User: What is the target?

Model: It is bacterial L-threonylcarbamoyladenylate synthase, an enzyme involved in tRNA modification. The site combines its N-terminal segment with an acidic helical stretch and a neighboring strand.

User: The target sequence is: MSAGQVWECADGANRETAVGGAVAAMRRGGLVILPTENSYVVATDAFSLRGTALLRRAKMVPESTPLGLLVASPVVVSGVAARVPRVAKKLMEAFWPGLLTVLLRPQSTLAWDHPKRAPLAVRMPLHPFTLAVCARLGPIAASTATIAGGDAPRTIEEALEALGDDVSGACDVGALGERSWSAQEDPELSSTIVDARFTEVSIAREGAVAAERVQEVLRRLEQGTGDTVATVEQAPSDPVAQAPPSPASDQE

The starting nanobody is: QVQLQESGGGLVQAGGSLRLSCAASGHTSSIKIMGWFRQAPGKEREFVGAIFLKFNYPSYADSVKDRFTISRDNAKNTVYLEMNNLKPEDTAVYYCAALLRIRLGRGKPEAYDYWGQGTQVTVSS

Co-folded model of the target and the binder:
Amino acid sequence: MSAGQVWECADGANRETAVGGAVAAMRRGGLVILPTENSYVVATDAFSLRGTALLRRAKMVPESTPLGLLVASPVVVSGVAARVPRVAKKLMEAFWPGLLTVLLRPQSTLAWDHPKRAPLAVRMPLHPFTLAVCARLGPIAASTATIAGGDAPRTIEEALEALGDDVSGACDVGALGERSWSAQEDPELSSTIVDARFTEVSIAREGAVAAERVQEVLRRLEQGTGDTVATVEQAPSDPVAQAPPSPASDQE
Amino acid sequence: QVQLQESGGGLVQAGGSLRLSCAASGHTSSIKIMGWFRQAPGKEREFVGAIFLKFNYPSYADSVKDRFTISRDNAKNTVYLEMNNLKPEDTAVYYCAALLRIRLGRGKPEAYDYWGQGTQVTVSS
Repeated sequence: MSAGQVWECADGANRETAVGGAVAAMRRGGLVILPTENSYVVATDAFSLRGTALLRRAKMVPESTPLGLLVASPVVVSGVAARVPRVAKKLMEAFWPGLLTVLLRPQSTLAWDHPKRAPLAVRMPLHPFTLAVCARLGPIAASTATIAGGDAPRTIEEALEALGDDVSGACDVGALGERSWSAQEDPELSSTIVDARFTEVSIAREGAVAAERVQEVLRRLEQGTGDTVATVEQAPSDPVAQAPPSPASDQE
Repeated sequence: QVQLQESGGGLVQAGGSLRLSCAASGHTSSIKIMGWFRQAPGKEREFVGAIFLKFNYPSYADSVKDRFTISRDNAKNTVYLEMNNLKPEDTAVYYCAALLRIRLGRGKPEAYDYWGQGTQVTVSS
């Protein structure tokens, strides 16, 4: 039986040890449970073939499933995406770090297992612990710390009950999802997903960032050119009709 | 198969302390979670706490969180429940239980695969 580690990370006194332990585990191709704004995620080095294969197995999803990324800054995105449109940069400036996920086209030349024809979902997390992990390790592949379709875990105990056999470590910051990180973002909601792979930008999922705020940013960009940049879907009454398969439900 | 044996129960005054032991034998390497439950007369079996063995990570029911401690001795395949500042409402038969796979439900008696016979704890006022 391999040993695992739970780091107590709720205060800053233990942060350096915990960040170092999490990074070391992921560099060895392991999985680690990390906090985000509203739930715990299971994560690994985005460039670890061992790690991303283990992550897909733990989630019980196909090997072809695209995994979402957490990144330390908007600058990192050009290293993982084939193109970062100006509209995507403006959305990142407005909402990152935070609960906005941007869909982009993946870089075609990287040594990783992200499917070349699938969207690349990327977000800069606000949670200071996980941001520090991303800053030290680089991009991490992350998904909700439960099997596909399970409830987003709000405590380390819930995450360990779901995925404890699969992970090498876990970073415990206490209960999540009850603290507001911004007056304008509901901490109990998933990230808003904006699809920026195409000339027209669309909102694939309205979440913690209201669609009106996304539209306002897009309108300000258009005022300099006179072009219409984006269409916004109404809140779906029939989500089956609009939902491409996406790891977005697992990127909380 | 796994066999569990609790020990250490007894009579104690309110405010006192008691340490229970749960010795595991048989195929103990397959155990993932060791749980402690208690059952007062006429009540359903209630979660007290559990330890994720892989992580040496205990968790507790809110009613006992600052008074009870779970620890283990890997060399002896034994898990302990140290109960401090005991109250009359802690009076119950205490059971340990083993869960052979990590899954949702560590606080639910029906999730556990093996049970001990129980040990009585009585806290007098």

How should I read the results?

Model: All structures and binding effects are predictions and may be mistaken. Numbering runs sequentially along each chain. Each step makes substitutions in the reference, the best nanobody so far.

User: What about isoleucine 33 to leucine, leucine 104 to proline and glycine 107 to lysine?

Model: This is predicted to bind better and becomes the reference. In CDR3, Leu104 lay against target Glu161 and Ala162, whereas proline only grazes Glu161. Neither Leu33 nor Lys107 makes lasting contact, so the contacts leave the gain unexplained.

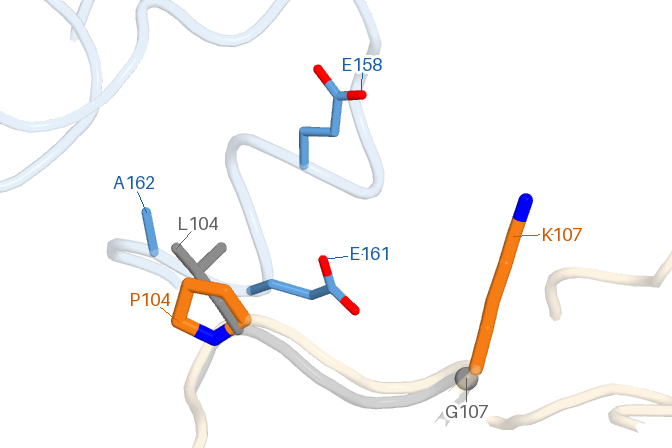
Leucine 104 to proline and glycine 107 to lysine near target Glu161 and Ala162, with old side chains gray, new ones orange and target residues blue. Here and below, any dashes link polar atoms that lie close in one sampled model; the discussion ignores those that don't recur across predictions.

User: Phenylalanine 52 to arginine, with phenylalanine 55 to isoleucine?

Model: The pair is predicted to bind far worse, with no reliable placement. Both CDR2 rings touched target Leu160, and Phe55 also covered Val6 and Val167. Losing that hydrophobic cover may be responsible.

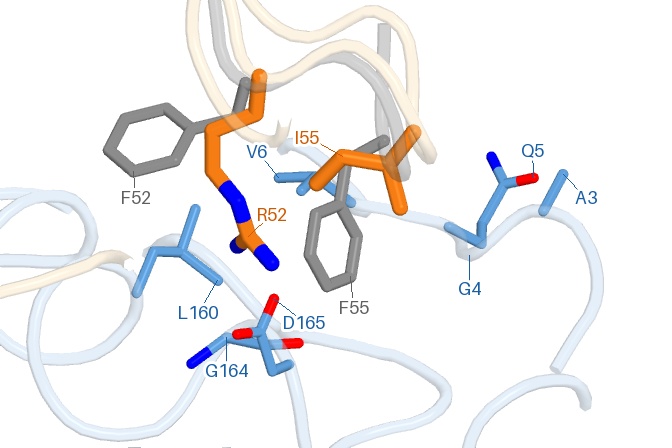
Phenylalanine 52 to arginine and phenylalanine 55 to isoleucine, overlaid on the reference pose near target Val6 and Leu160.

User: Phenylalanine 55 to methionine, tyrosine 57 to phenylalanine and proline 104 to alanine?

Model: Predicted binding is far worse. Methionine keeps most of Phe55's contacts, and Ala104 still grazes target Glu161. Without a hydroxyl, however, Phe57 cannot hydrogen-bond to target Glu157 and Asp172. Binder Lys54 also loses its bond to the target's Gly164 backbone.

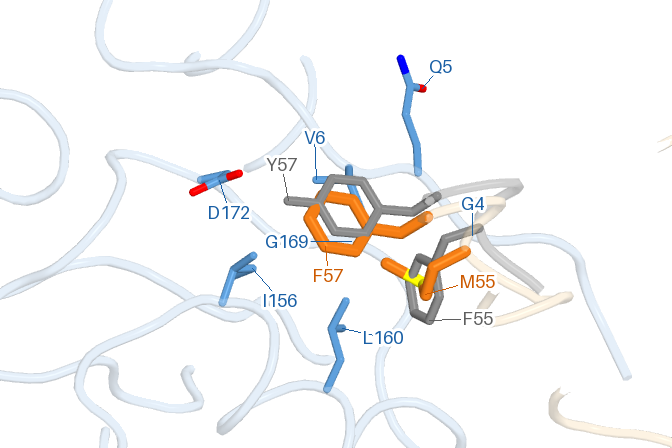
Phenylalanine 55 to methionine and tyrosine 57 to phenylalanine near target Val6, Leu160 and Asp172.

User: Phenylalanine 55 to isoleucine, tyrosine 57 to valine and isoleucine 102 to asparagine?

Model: These are predicted to bind far worse, and the binder's position becomes uncertain. Branched side chains may poorly replace the rings over target Val6 and Leu160, though Ile102's contacts around target Gly164 could matter too.

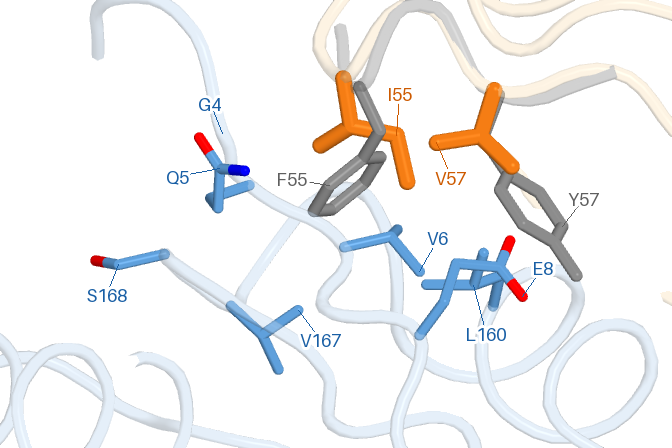
Phenylalanine 55 to isoleucine and tyrosine 57 to valine, overlaid on the reference pose near target Val6 and Leu160.

User: Phenylalanine 52 to tryptophan, isoleucine 102 to valine and arginine 103 to proline?

Model: The variant is predicted to bind worse. Tryptophan keeps the same partners, but the shorter Val102 loses touch with the target. Proline, lacking an amide hydrogen, drops Arg103's backbone bond to target Glu161.

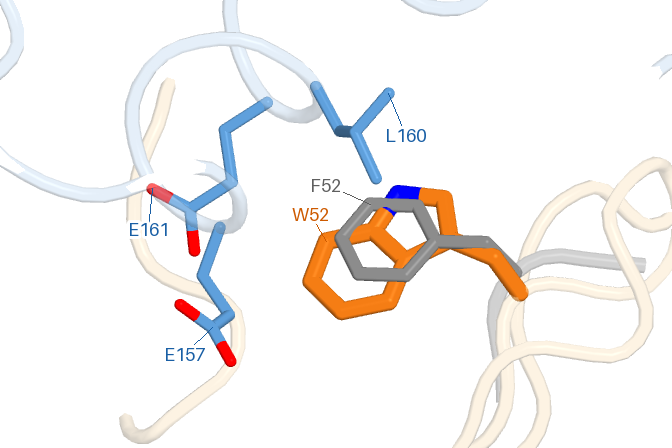
Phenylalanine 52 to tryptophan beside target Glu157, Leu160 and Glu161.

User: Phenylalanine 55 to leucine alone?

Model: It is predicted to bind worse. Leucine retains target Gly4 through Val6 and adds Gly169, but misses Leu160, Gly164 and Val167, while binder Lys54 loses its Gly164 bond. The ring apparently bridges the N-terminal segment and helical stretch better.

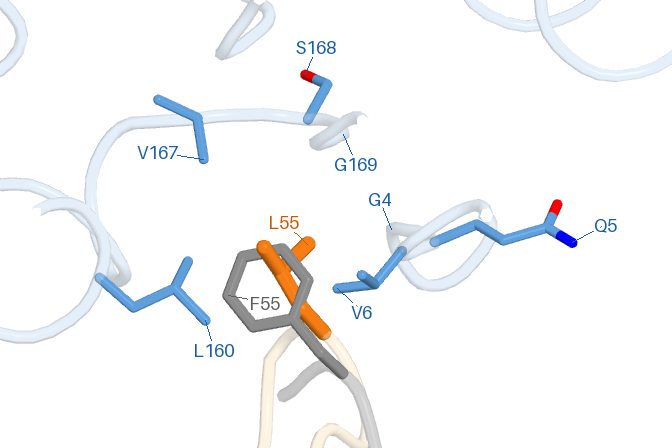
Phenylalanine 55 to leucine near target Val6, Leu160 and Val167.

User: Methionine 34 to valine?

Model: Predicted binding is about the same, so the reference stays. Neither side chain at this CDR1 position consistently touches the target.

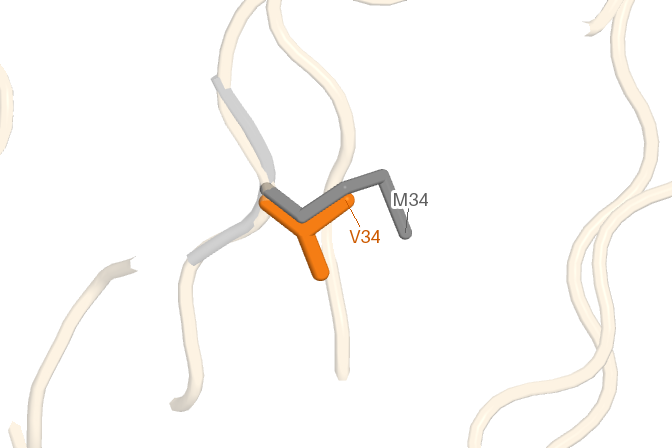
Methionine 34 to valine, with no target residue close enough to draw.

User: Proline 58 to alanine, with leucine 99 to glutamine?

Model: Together they are predicted to bind better, and both join the reference. Neither position has steady target contact before or after, so any effect, perhaps on CDR2 or CDR3 shape, is presumably indirect.

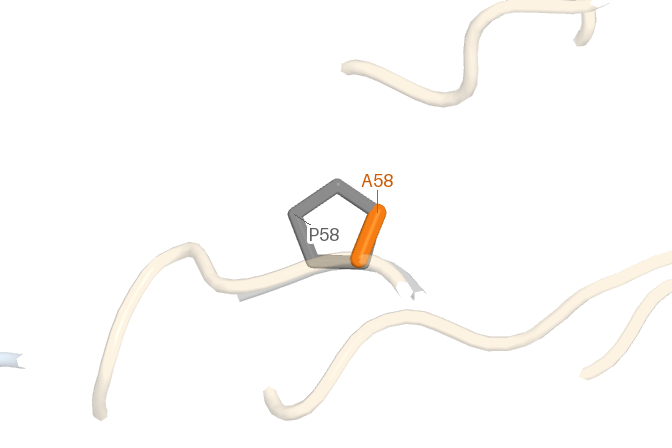
Proline 58 to alanine, with no target residue near enough to show.

User: Lysine 54 to methionine?

Model: This is predicted to bind far worse. Lys54 paired its backbone with target Gly4 and hydrogen-bonded to the backbone of Gly164, Asp165 and Val167. Methionine lacks the amine suited to those carbonyls; it makes no lasting contact, and the binder docks differently.

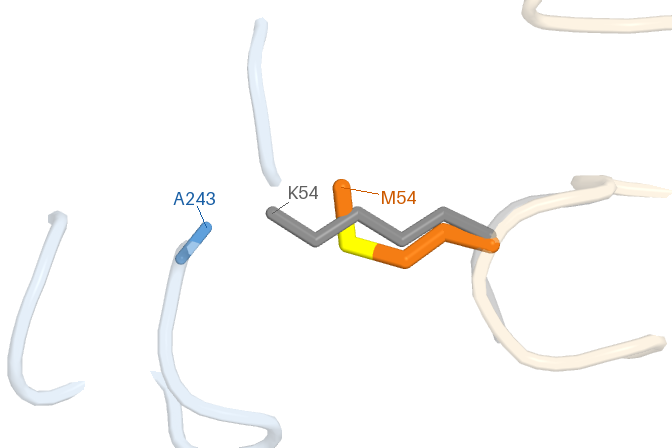
Lysine 54 to methionine near target Ala243, with the old binder overlaid on the new pose.

User: Phenylalanine 52 to tyrosine, leucine 53 to tryptophan and arginine 106 to serine?

Model: The prediction is far worse binding, without a trustworthy pose. Serine cannot reproduce Arg106's salt bridge to target Glu161. Added bulk at 52, or at the previously noncontacting 53, might also disturb CDR2.

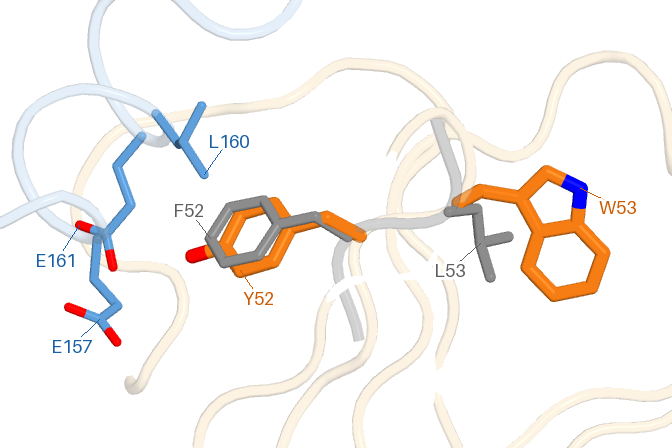
Phenylalanine 52 to tyrosine and leucine 53 to tryptophan near target Glu157, Leu160 and Glu161.

User: Phenylalanine 52 to leucine, phenylalanine 55 to serine and tyrosine 57 to asparagine?

Model: This set is predicted to bind worse. With the rings around target Leu160 gone, CDR2 moves to target Met60, Val61 and Ala148, suggesting that the aromatics help select the original site.

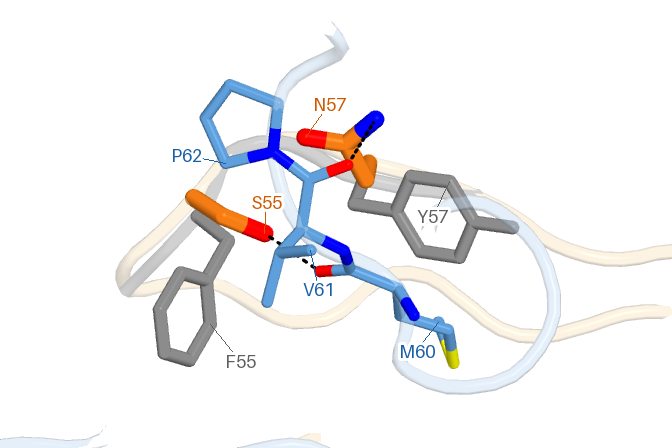
Phenylalanine 55 to serine and tyrosine 57 to asparagine near target Met60 and Val61, with the old binder overlaid on the new pose.

User: Isoleucine 102 to leucine?

Model: Leucine is predicted to bind better and is carried forward. In the reference, Ile102 touched only target Glu161; leucine rests against Gly164 and Asp165. Binder Lys32 regains its salt bridge to Asp165, and binder Arg103 its backbone bond to Glu161. Branching farther from the backbone may seat CDR3 better.

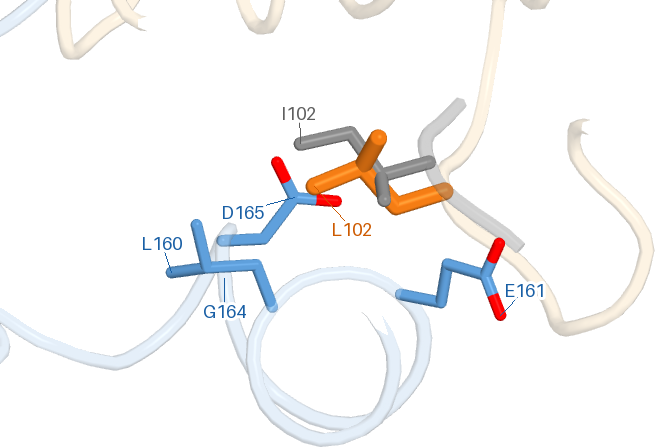
Isoleucine 102 to leucine beside target Glu161, Gly164 and Asp165.

User: Tyrosine 57 to phenylalanine, with serine 59 to tyrosine?

Model: They are predicted to bind far worse. Phe57 keeps its hydrophobic partners but loses the hydrogen bonds to target Glu157 and Asp172. Tyr59 touches Glu157 without serine's hydrogen bond. These carboxylates seem to need well-placed hydroxyls.

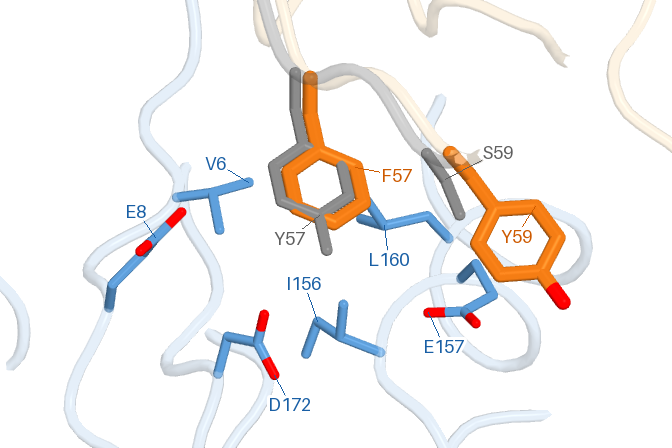
Tyrosine 57 to phenylalanine and serine 59 to tyrosine near target Glu157 and Asp172.

User: Lysine 32 to asparagine, tyrosine 57 to arginine and arginine 106 to leucine?

Model: Binding is predicted to be far worse. Arg57 forms salt bridges with target Glu8, Glu157 and Asp172, but abandons Ile156 and Leu160. Asn32 and Leu106 keep hydrogen bonds to target Asp165 and Glu161, respectively, yet lose their salt bridges. The new charge pairs apparently cannot compensate.

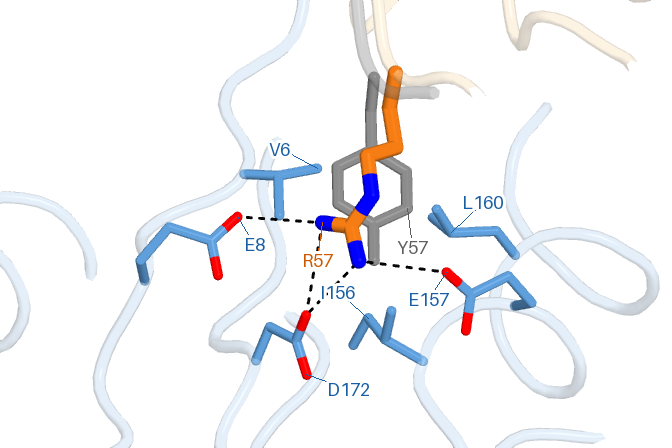
Tyrosine 57 to arginine near target Glu8, Glu157 and Asp172.

User: Arginine 106 to asparagine?

Model: This substitution is predicted to bind worse. The shorter, neutral asparagine hydrogen-bonds to target Glu161 but loses the salt bridge and the contact with Glu157. Binder Phe52 and Ser59 also lose interactions with Glu157, so arginine's length and charge probably both help.

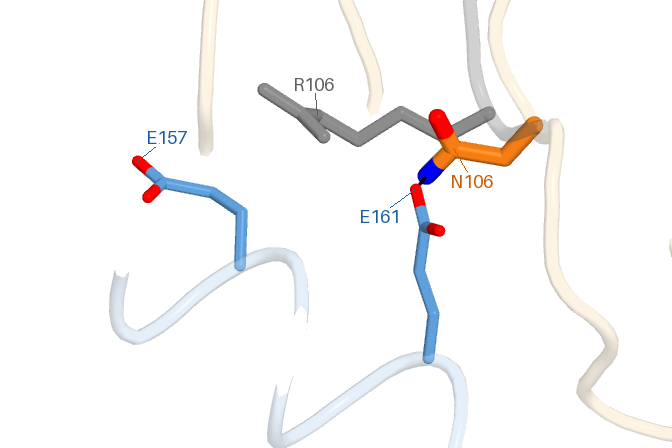
Arginine 106 to asparagine beside target Glu157 and Glu161.

User: Which design is best overall?

Model: The reference carrying Leu33, Ala58, Gln99, Leu102, Pro104 and Lys107 is predicted to bind far better than the start, with a confidently modelled interface.

Its sequence is: QVQLQESGGGLVQAGGSLRLSCAASGHTSSIKLMGWFRQAPGKEREFVGAIFLKFNYASYADSVKDRFTISRDNAKNTVYLEMNNLKPEDTAVYYCAAQLRLRPGRKKPEAYDYWGQGTQVTVSS

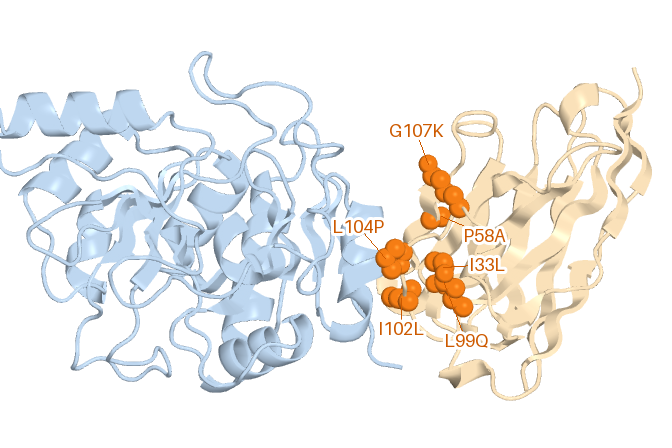
The final complex, with target pale blue, binder pale orange and side chains differing from the start as orange spheres.

User: What does this target want from a binder?

Model: The predictions favor aromatic CDR2 residues surrounded by polar anchors. Binder Phe52, Phe55 and Tyr57 cover target Leu160, with Phe55 and Tyr57 also reaching Val6. Hydroxyls at binder 57 and 59 suit target Glu157, and Tyr57 also bonds to Asp172. Binder Lys54 engages the target backbone, while Lys32 and Arg106 pair with target Asp165 and Glu161. Leucine fits at binder 102, beside Arg103's backbone bond.

Single substitutions support Lys54, Phe55, Leu102 and Arg106 most directly; the other preferences come from combinations. The predictions argue against removing the rings or hydroxyls, neutralizing the positive anchors, or placing proline at 103.